Interviewer: The target is UPF0235 protein ENR92_05010, from a Deltaproteobacteria bacterium: MARTFWVNVKPRARREAVVRRAQDEFLVTIHAPPADGEANRRLIELLAEFFHTAKSNIRILRGQKSRRKLIQVD

The starting binder is a nanobody, numbered sequentially along its chain: QVQLVESGGGLVQAGGSLRLSCAASGRTDLILISGWFRQAQGKEREFVATIFSFSGRTYYTNSVKGRFTISRDDATNTVYLQMNSLKPEDTAIYYCAAADYVYIRSIGSEDSYDYWGQGTQVTVSS

Where do they meet?

Designer: The binder's CDR loops lie against the target's Ala17 to Ala22 strand and a helical face bearing Leu46, Glu49, Phe50 and Phe51. Target Arg3, Arg15, Phe26 and His52 are nearby. All structures and outcomes here are computed predictions, not measurements.

Interviewer: The first trial mutates the binder's Leu30 to Gly in CDR1 and Ser55 to Asp in CDR2. They touch target Ala22 and Phe51, respectively. Which way does affinity shift?

Designer: Sharply downward, by prediction. No reliable bound arrangement emerges. Losing a hydrophobic side chain or putting charge beside a phenylalanine could each be responsible.

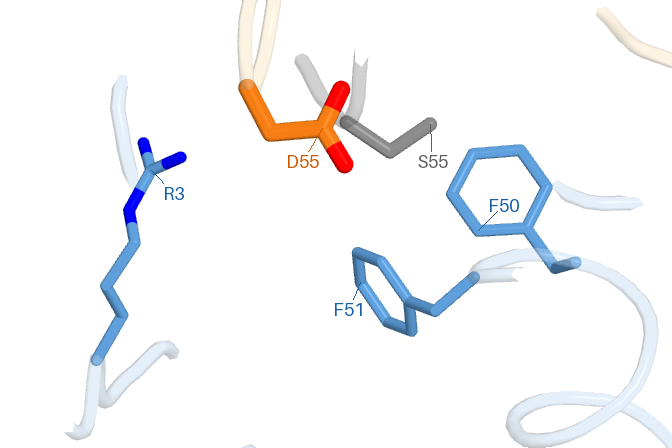
Ser55 to Asp near target Arg3, Phe50 and Phe51, with the old side chain gray, the new one orange and the target blue. These views use one predicted model apiece and draw its polar contacts as dashes; the discussion ignores those that don't recur across predictions.

Interviewer: Take Phe54 to Glu in CDR2 and Asp100 to Asn in CDR3. Phe54 rests against target Arg3, Phe5, Phe26 and Phe51, and the backbones of binder 54 and 100 hydrogen-bond to target Arg3 and Arg20, respectively. Would binding stay the same?

Designer: No, it is predicted to increase, making this the running best. Glu54 forms salt bridges with target Arg3 and Arg20 while touching Phe50 and Phe51, and Asn100 keeps its backbone bond. Charge pairing plausibly helps, though neither mutation is isolated.

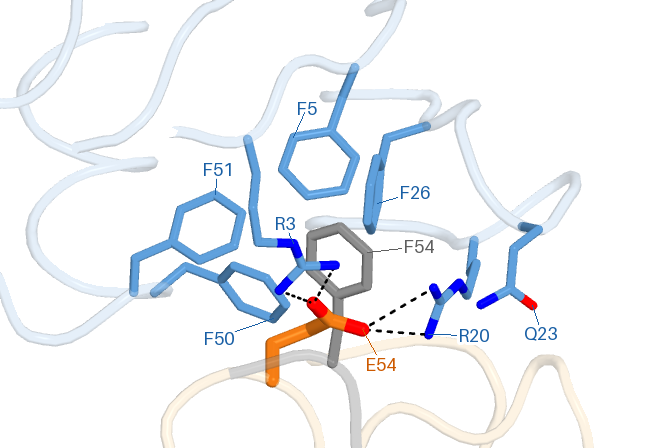
Phe54 to Glu among target Arg3, Arg20, Phe26, Phe50 and Phe51.

Interviewer: Before I order Asn100 to Asp with Tyr103 to Lys, does it hurt? These CDR3 residues hold target Arg20 through the backbone and lie against target Arg15 and Ala17, respectively.

Designer: Yes, predicted binding suffers badly. The backbone bond survives, but Lys103 puts positive charge beside target Arg15, where repulsion seems likely.

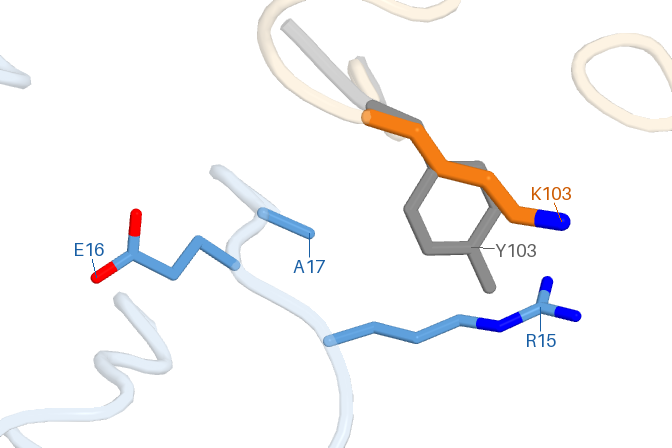
Tyr103 to Lys beside target Arg15, Glu16 and Ala17.

Interviewer: Which direction for Arg57 to Glu with Asn100 to Ser? Arg57, in CDR2, hydrogen-bonds to target His52, and Asn100 has its bond to target Arg20.

Designer: Downward; affinity likely drops steeply. Ser100 keeps the backbone bond, while Glu57 touches His52 without hydrogen-bonding. That loss may contribute.

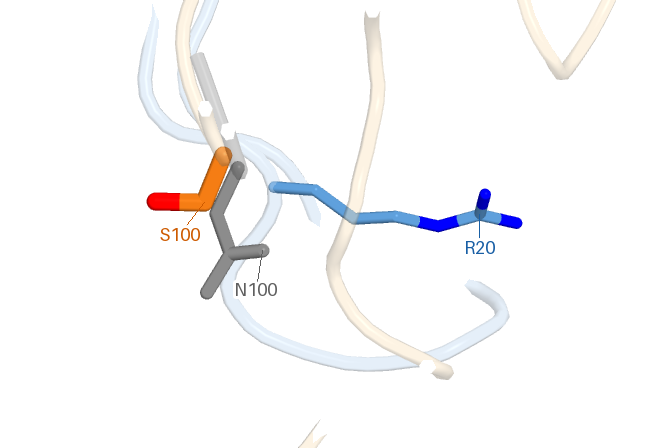
Asn100 to Ser beside target Arg20.

Interviewer: Suppose Asp29 to Gln and Asn100 to Gln are the only differences. Asp29, in CDR1, grazes target Arg20, the backbone partner of Asn100. Is binding unchanged?

Designer: No, it is expected to fall greatly. The complex is too uncertain for contacts to explain why.

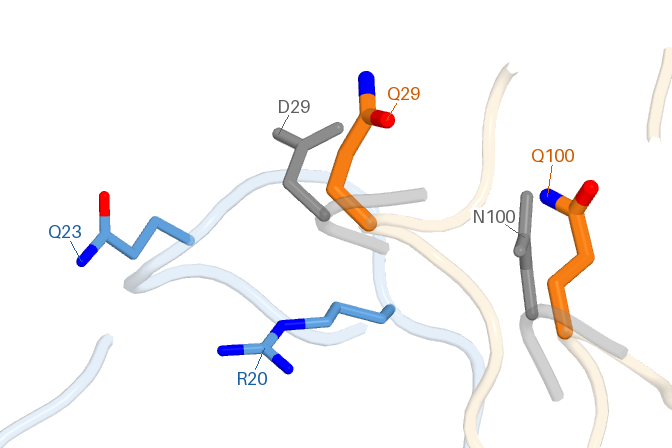
Asn100 to Gln and Asp29 to Gln near target Arg20 and Gln23.

Interviewer: Would Ser106 to Asp with Glu110 to Leu hurt? Both are in CDR3, where Ser106 hydrogen-bonds to target Arg15 and Glu110 has no lasting contact.

Designer: No, the pair is predicted to help and becomes the running best. Asp106 forms a salt bridge with target Arg15, and the binder's Asp111 gains one too. Leu110 makes no stable contact, so I suspect the acids around that arginine.

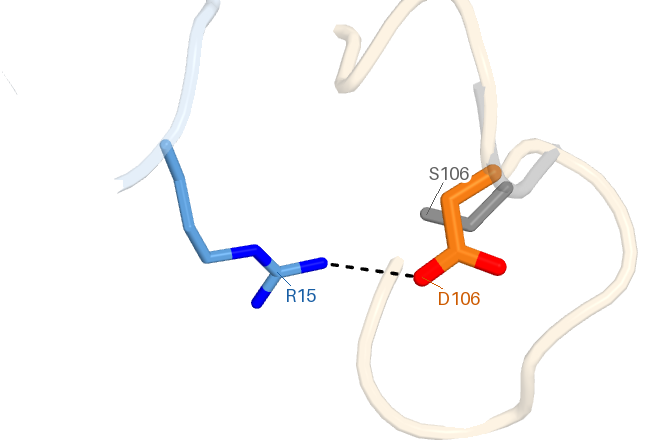
Ser106 to Asp beside target Arg15.

Interviewer: Predict the shift for Asp29 to Glu with Ser34 to Thr, both in CDR1. Asp29 brushes target Arg20 and Gln23, while Ser34 has no regular partner.

Designer: Neither direction; affinity is likely about unchanged, so the running best stands. Glu29 only brushes Arg20 and Thr34 gains nothing, as suits conservative changes at the margin.

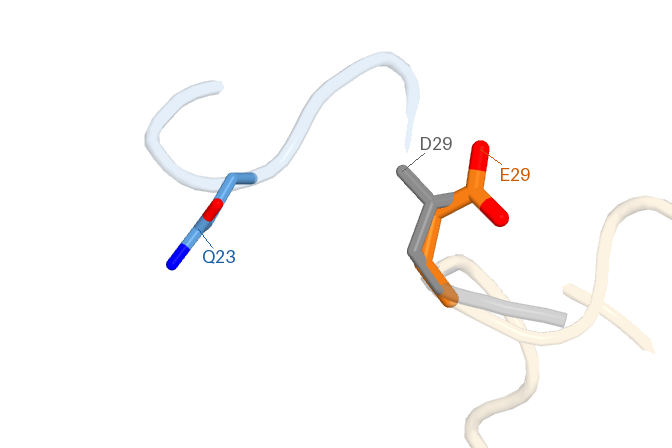
Asp29 to Glu near target Gln23.

Interviewer: Now combine Asp29 to Glu, Val102 to Phe and Ile104 to Ser. Asp29 is marginal. In CDR3, Val102 pairs backbones with target Val18 and touches Phe50, and Ile104 sits against target Leu46, Glu49 and Phe50. Does binding hold steady?

Designer: No, a large decrease is predicted. Phe102 keeps its contacts and adds others, but Ser104 trades hydrophobic packing for a hydrogen bond to target Glu49. The binder's Arg105 and Asp111 lose their salt bridges. Crowding at 102 or lost packing at 104 could explain it.

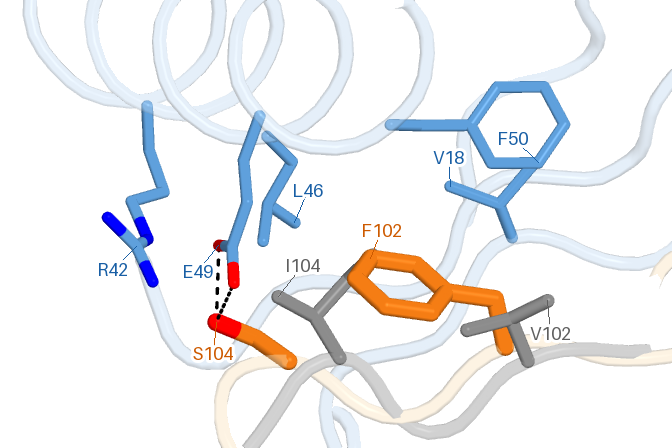
Val102 to Phe and Ile104 to Ser among target Val18, Leu46, Glu49 and Phe50.

Interviewer: Is there harm in Leu32 to Gln with Arg105 to Tyr? Leu32, in CDR1, nestles among target Val18, Arg20, Phe26 and Phe50. Arg105, in CDR3, forms a salt bridge with target Glu49 but lies near Arg42.

Designer: Yes, modelled binding suffers heavily. Gln32 retains only Arg20, and Tyr105 merely skims the helix. A polar amide probably fits that greasy patch poorly, though the salt bridge goes too.

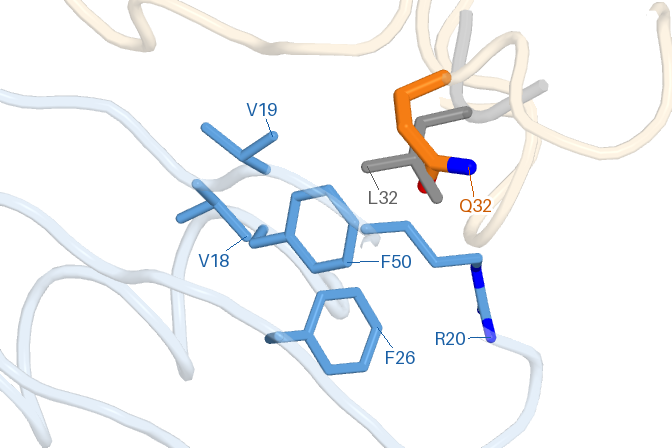
Leu32 to Gln among target Val18, Arg20, Phe26 and Phe50.

Interviewer: From those same contacts, which way for Leu32 to Thr with Arg105 to Pro?

Designer: Downward; affinity likely drops. Thr32 reaches only target Phe50, and Pro105 has no dependable contact. Threonine may be too short for the patch, and proline may constrain the loop.

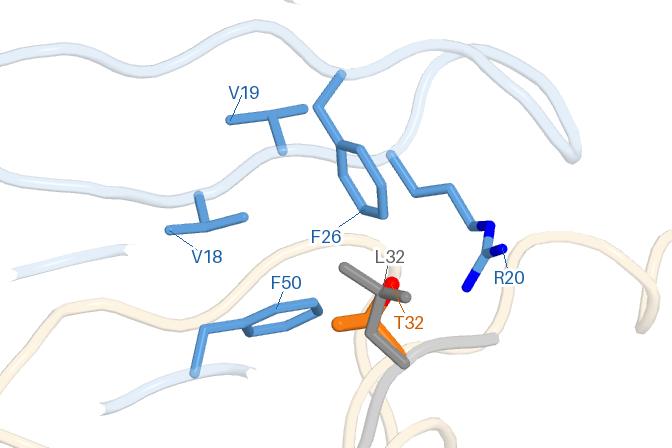
Leu32 to Thr among target Val18, Arg20, Phe26 and Phe50.

Interviewer: Would binding stay the same with Asn100 to Asp and Tyr103 to Ile? Asn100 still bonds to target Arg20, and Tyr103 covers target Arg15 and Ala17.

Designer: No, it is expected to decrease. The backbone bond remains, but Ile103 misses Ala17 and the binder's Asp111 loses target Arg15. Tyrosine may fit better, although both replacements so far come with Asp100, which could share the blame.

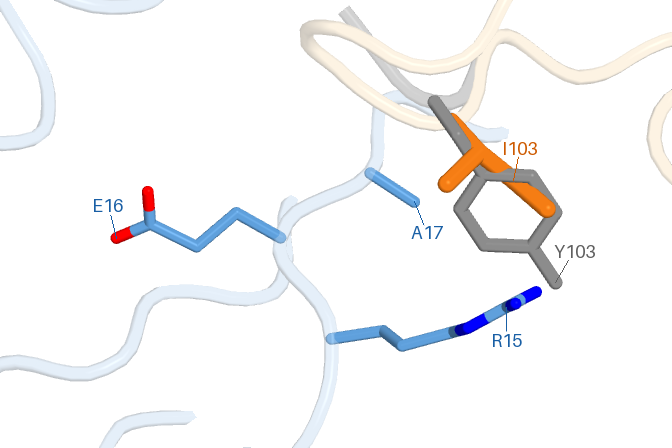
Tyr103 to Ile beside target Arg15, Glu16 and Ala17.

Interviewer: Before I order Ser34 to Thr, Tyr101 to Phe and Ile107 to Thr, do they hurt? Only Tyr101, in CDR3, has a steady partner, target Val19.

Designer: No, they are predicted to help, and all three join the running best. Phe101 stays on Val19 and neither threonine engages the target. The binder's Arg105 settles against target Glu49, clear of Arg42. That may ease repulsion, but no single mutation can be credited.

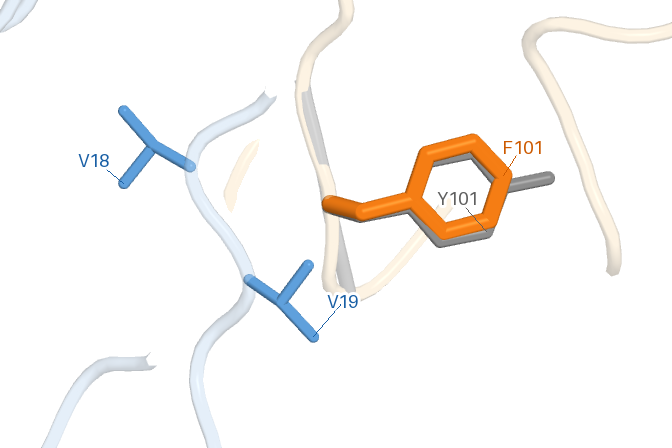
Tyr101 to Phe beside target Val18 and Val19.

Interviewer: Which direction for Arg105 to Gly with Asp114 to Ala, both in CDR3? Arg105 has its packing and salt bridge with target Glu49, and Asp114 has no consistent contact.

Designer: Upward; affinity likely rises, and both are carried forward. Gly105 hardly reaches Glu49, and Ala114 stays unengaged. The binder's Ile104 leaves target Glu49 and Phe50 to pack against Glu16 and pair backbones with it. Glycine may let the loop settle, though that bond also appears in designs that fare worse. The salt bridge looks dispensable, which points toward Leu32 in the earlier paired losses.

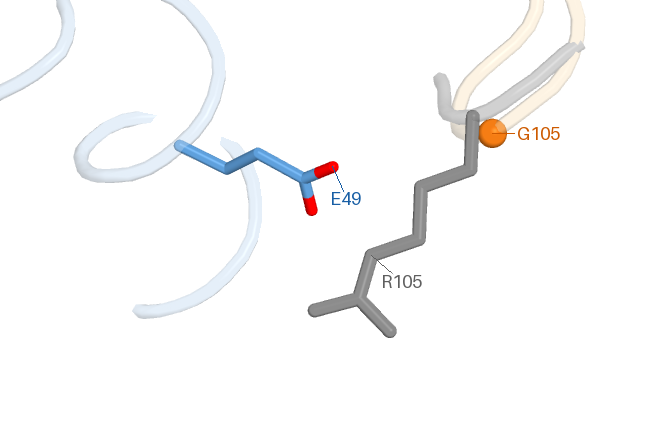
Arg105 to Gly near target Glu49.

Interviewer: Would Asp29 to Glu with Asp111 to Glu leave binding the same? Asp29 grazes target Arg20, and Asp111, in CDR3, has its salt bridge with target Arg15.

Designer: Yes, about the same by prediction, so neither is kept. Glu29 gains a hydrogen bond to Arg20 through its backbone, while Glu111 only skims Arg15. The effects may cancel, or both may be small.

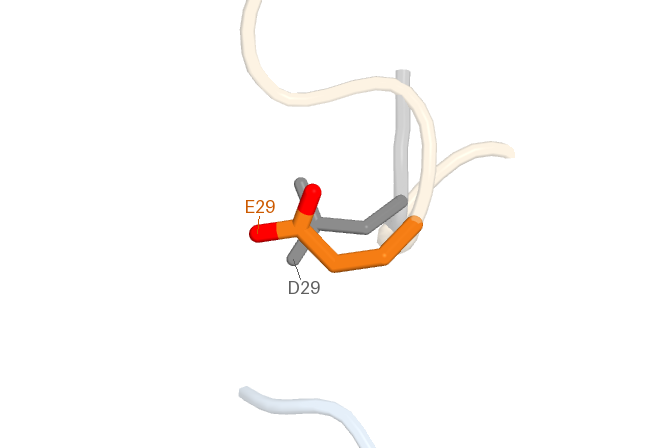
Asp29 to Glu, with no target residue close enough to be drawn.

Interviewer: Do Gly108 to Thr and Ser109 to Thr hurt? Neither CDR3 residue holds onto the target.

Designer: No, they are predicted to be essentially neutral and are left behind. The threonines make no lasting contact either, which probably explains the tolerance.

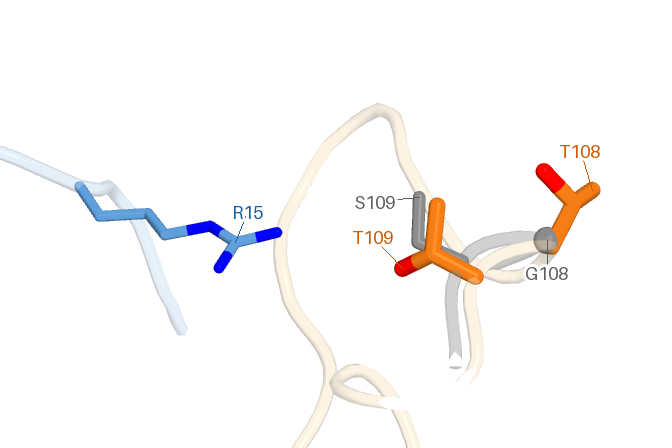
Ser109 to Thr and Gly108 to Thr near target Arg15.

Interviewer: Predict the shift for Glu54 to Asp with Asn100 to Gly. Glu54 bridges target Arg3 and Arg20 and touches Phe50 and Phe51, while Asn100 pairs backbones with Arg20.

Designer: Downward; affinity likely drops. Asp54 keeps Arg20 and Phe51 but loses Arg3 and Phe50, apparently being too short. Gly100 retains the backbone bond, though its flexibility could also cost something.

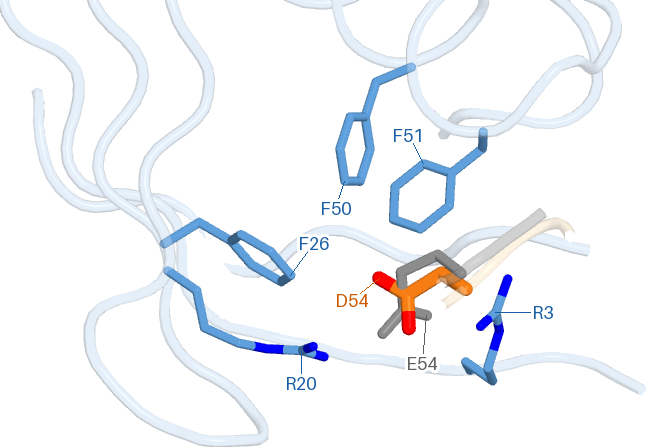
Glu54 to Asp among target Arg3, Arg20, Phe26, Phe50 and Phe51.

Interviewer: Consider Tyr103 to Trp, Ile104 to Leu and Asp111 to Asn. Tyr103 lies on target Arg15 and Ala17, Ile104 on target Glu16 and Leu46, and Asp111 pairs with Arg15. Is binding unchanged?

Designer: No, it is predicted to decrease. Trp103 keeps both partners and Leu104 adds target Ala17 and Glu49, but Asn111 lets go of Arg15. Lost charge or extra bulk may outweigh the added packing.

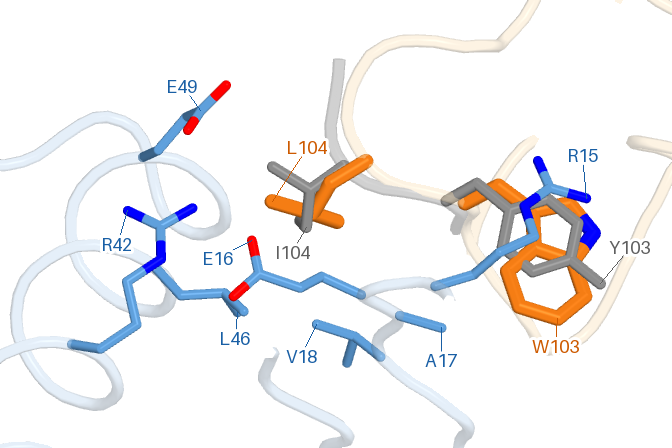
Ile104 to Leu and Tyr103 to Trp near target Arg15, Glu16, Ala17, Leu46 and Glu49.

Interviewer: With the same starting contacts, does Tyr103 to Trp with Asp111 to Ile hurt?

Designer: Yes, computed binding suffers greatly. Trp103 again covers target Arg15 and Ala17, while Ile111 scarcely meets Arg15. Since Glu111 is tolerated without a salt bridge, negative charge nearby may be what matters, but tryptophan is present in both losses.

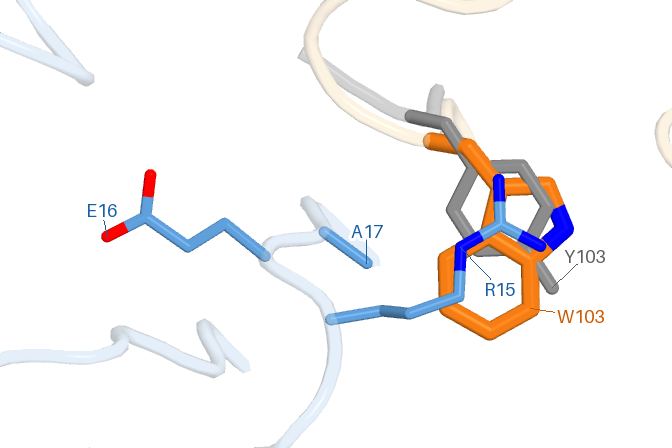
Tyr103 to Trp beside target Arg15, Glu16 and Ala17.

Interviewer: Which design is best overall?

Designer: The one completed by Arg105 to Gly and Asp114 to Ala. It also carries Thr34, Glu54, Asn100, Phe101, Asp106, Thr107 and Leu110. Its interface is confidently modelled, and it is predicted to bind far better than the start: QVQLVESGGGLVQAGGSLRLSCAASGRTDLILITGWFRQAQGKEREFVATIFSESGRTYYTNSVKGRFTISRDDATNTVYLQMNSLKPEDTAIYYCAAANFVYIGDTGSLDSYAYWGQGTQVTVSS

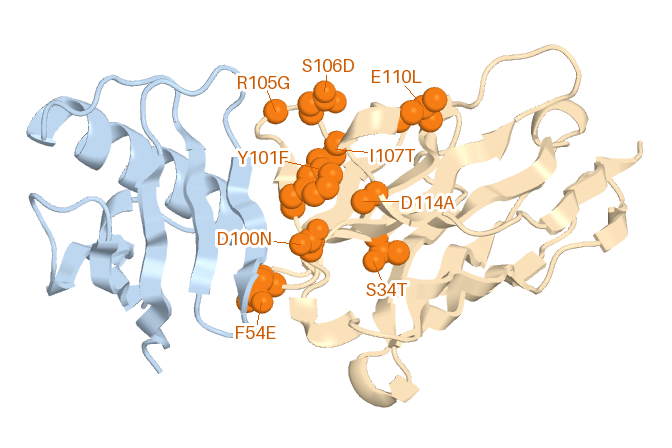
The final complex, with the target pale blue, the binder pale orange and side chains that differ from the start as orange spheres.

Interviewer: What does this target want from a binder?

Designer: The predictions favor acids facing its arginines: glutamate at binder 54, long enough to reach target Arg3 and Arg20, and acids at 106 and 111 near target Arg15. They favor a CDR3 whose backbone at 100, 102 and 104 pairs with target Arg20, Val18 and Glu16, with asparagine at 100 and room for glycine at 105.

Packing comes from binder Leu32 on target Val18, Phe26 and Phe50, Leu30 on Ala22, Phe101 on Val19, Val102 on Phe50, Tyr103 on Arg15 and Ala17, Ile104 on Leu46, and Arg57 on His52.

Because the mutations come in groups, the cautions are inferences. Avoid positive charge beside target Arg15, small or polar residues at binder 32 and 104, a shorter acid at 54, and an uncharged residue at 111.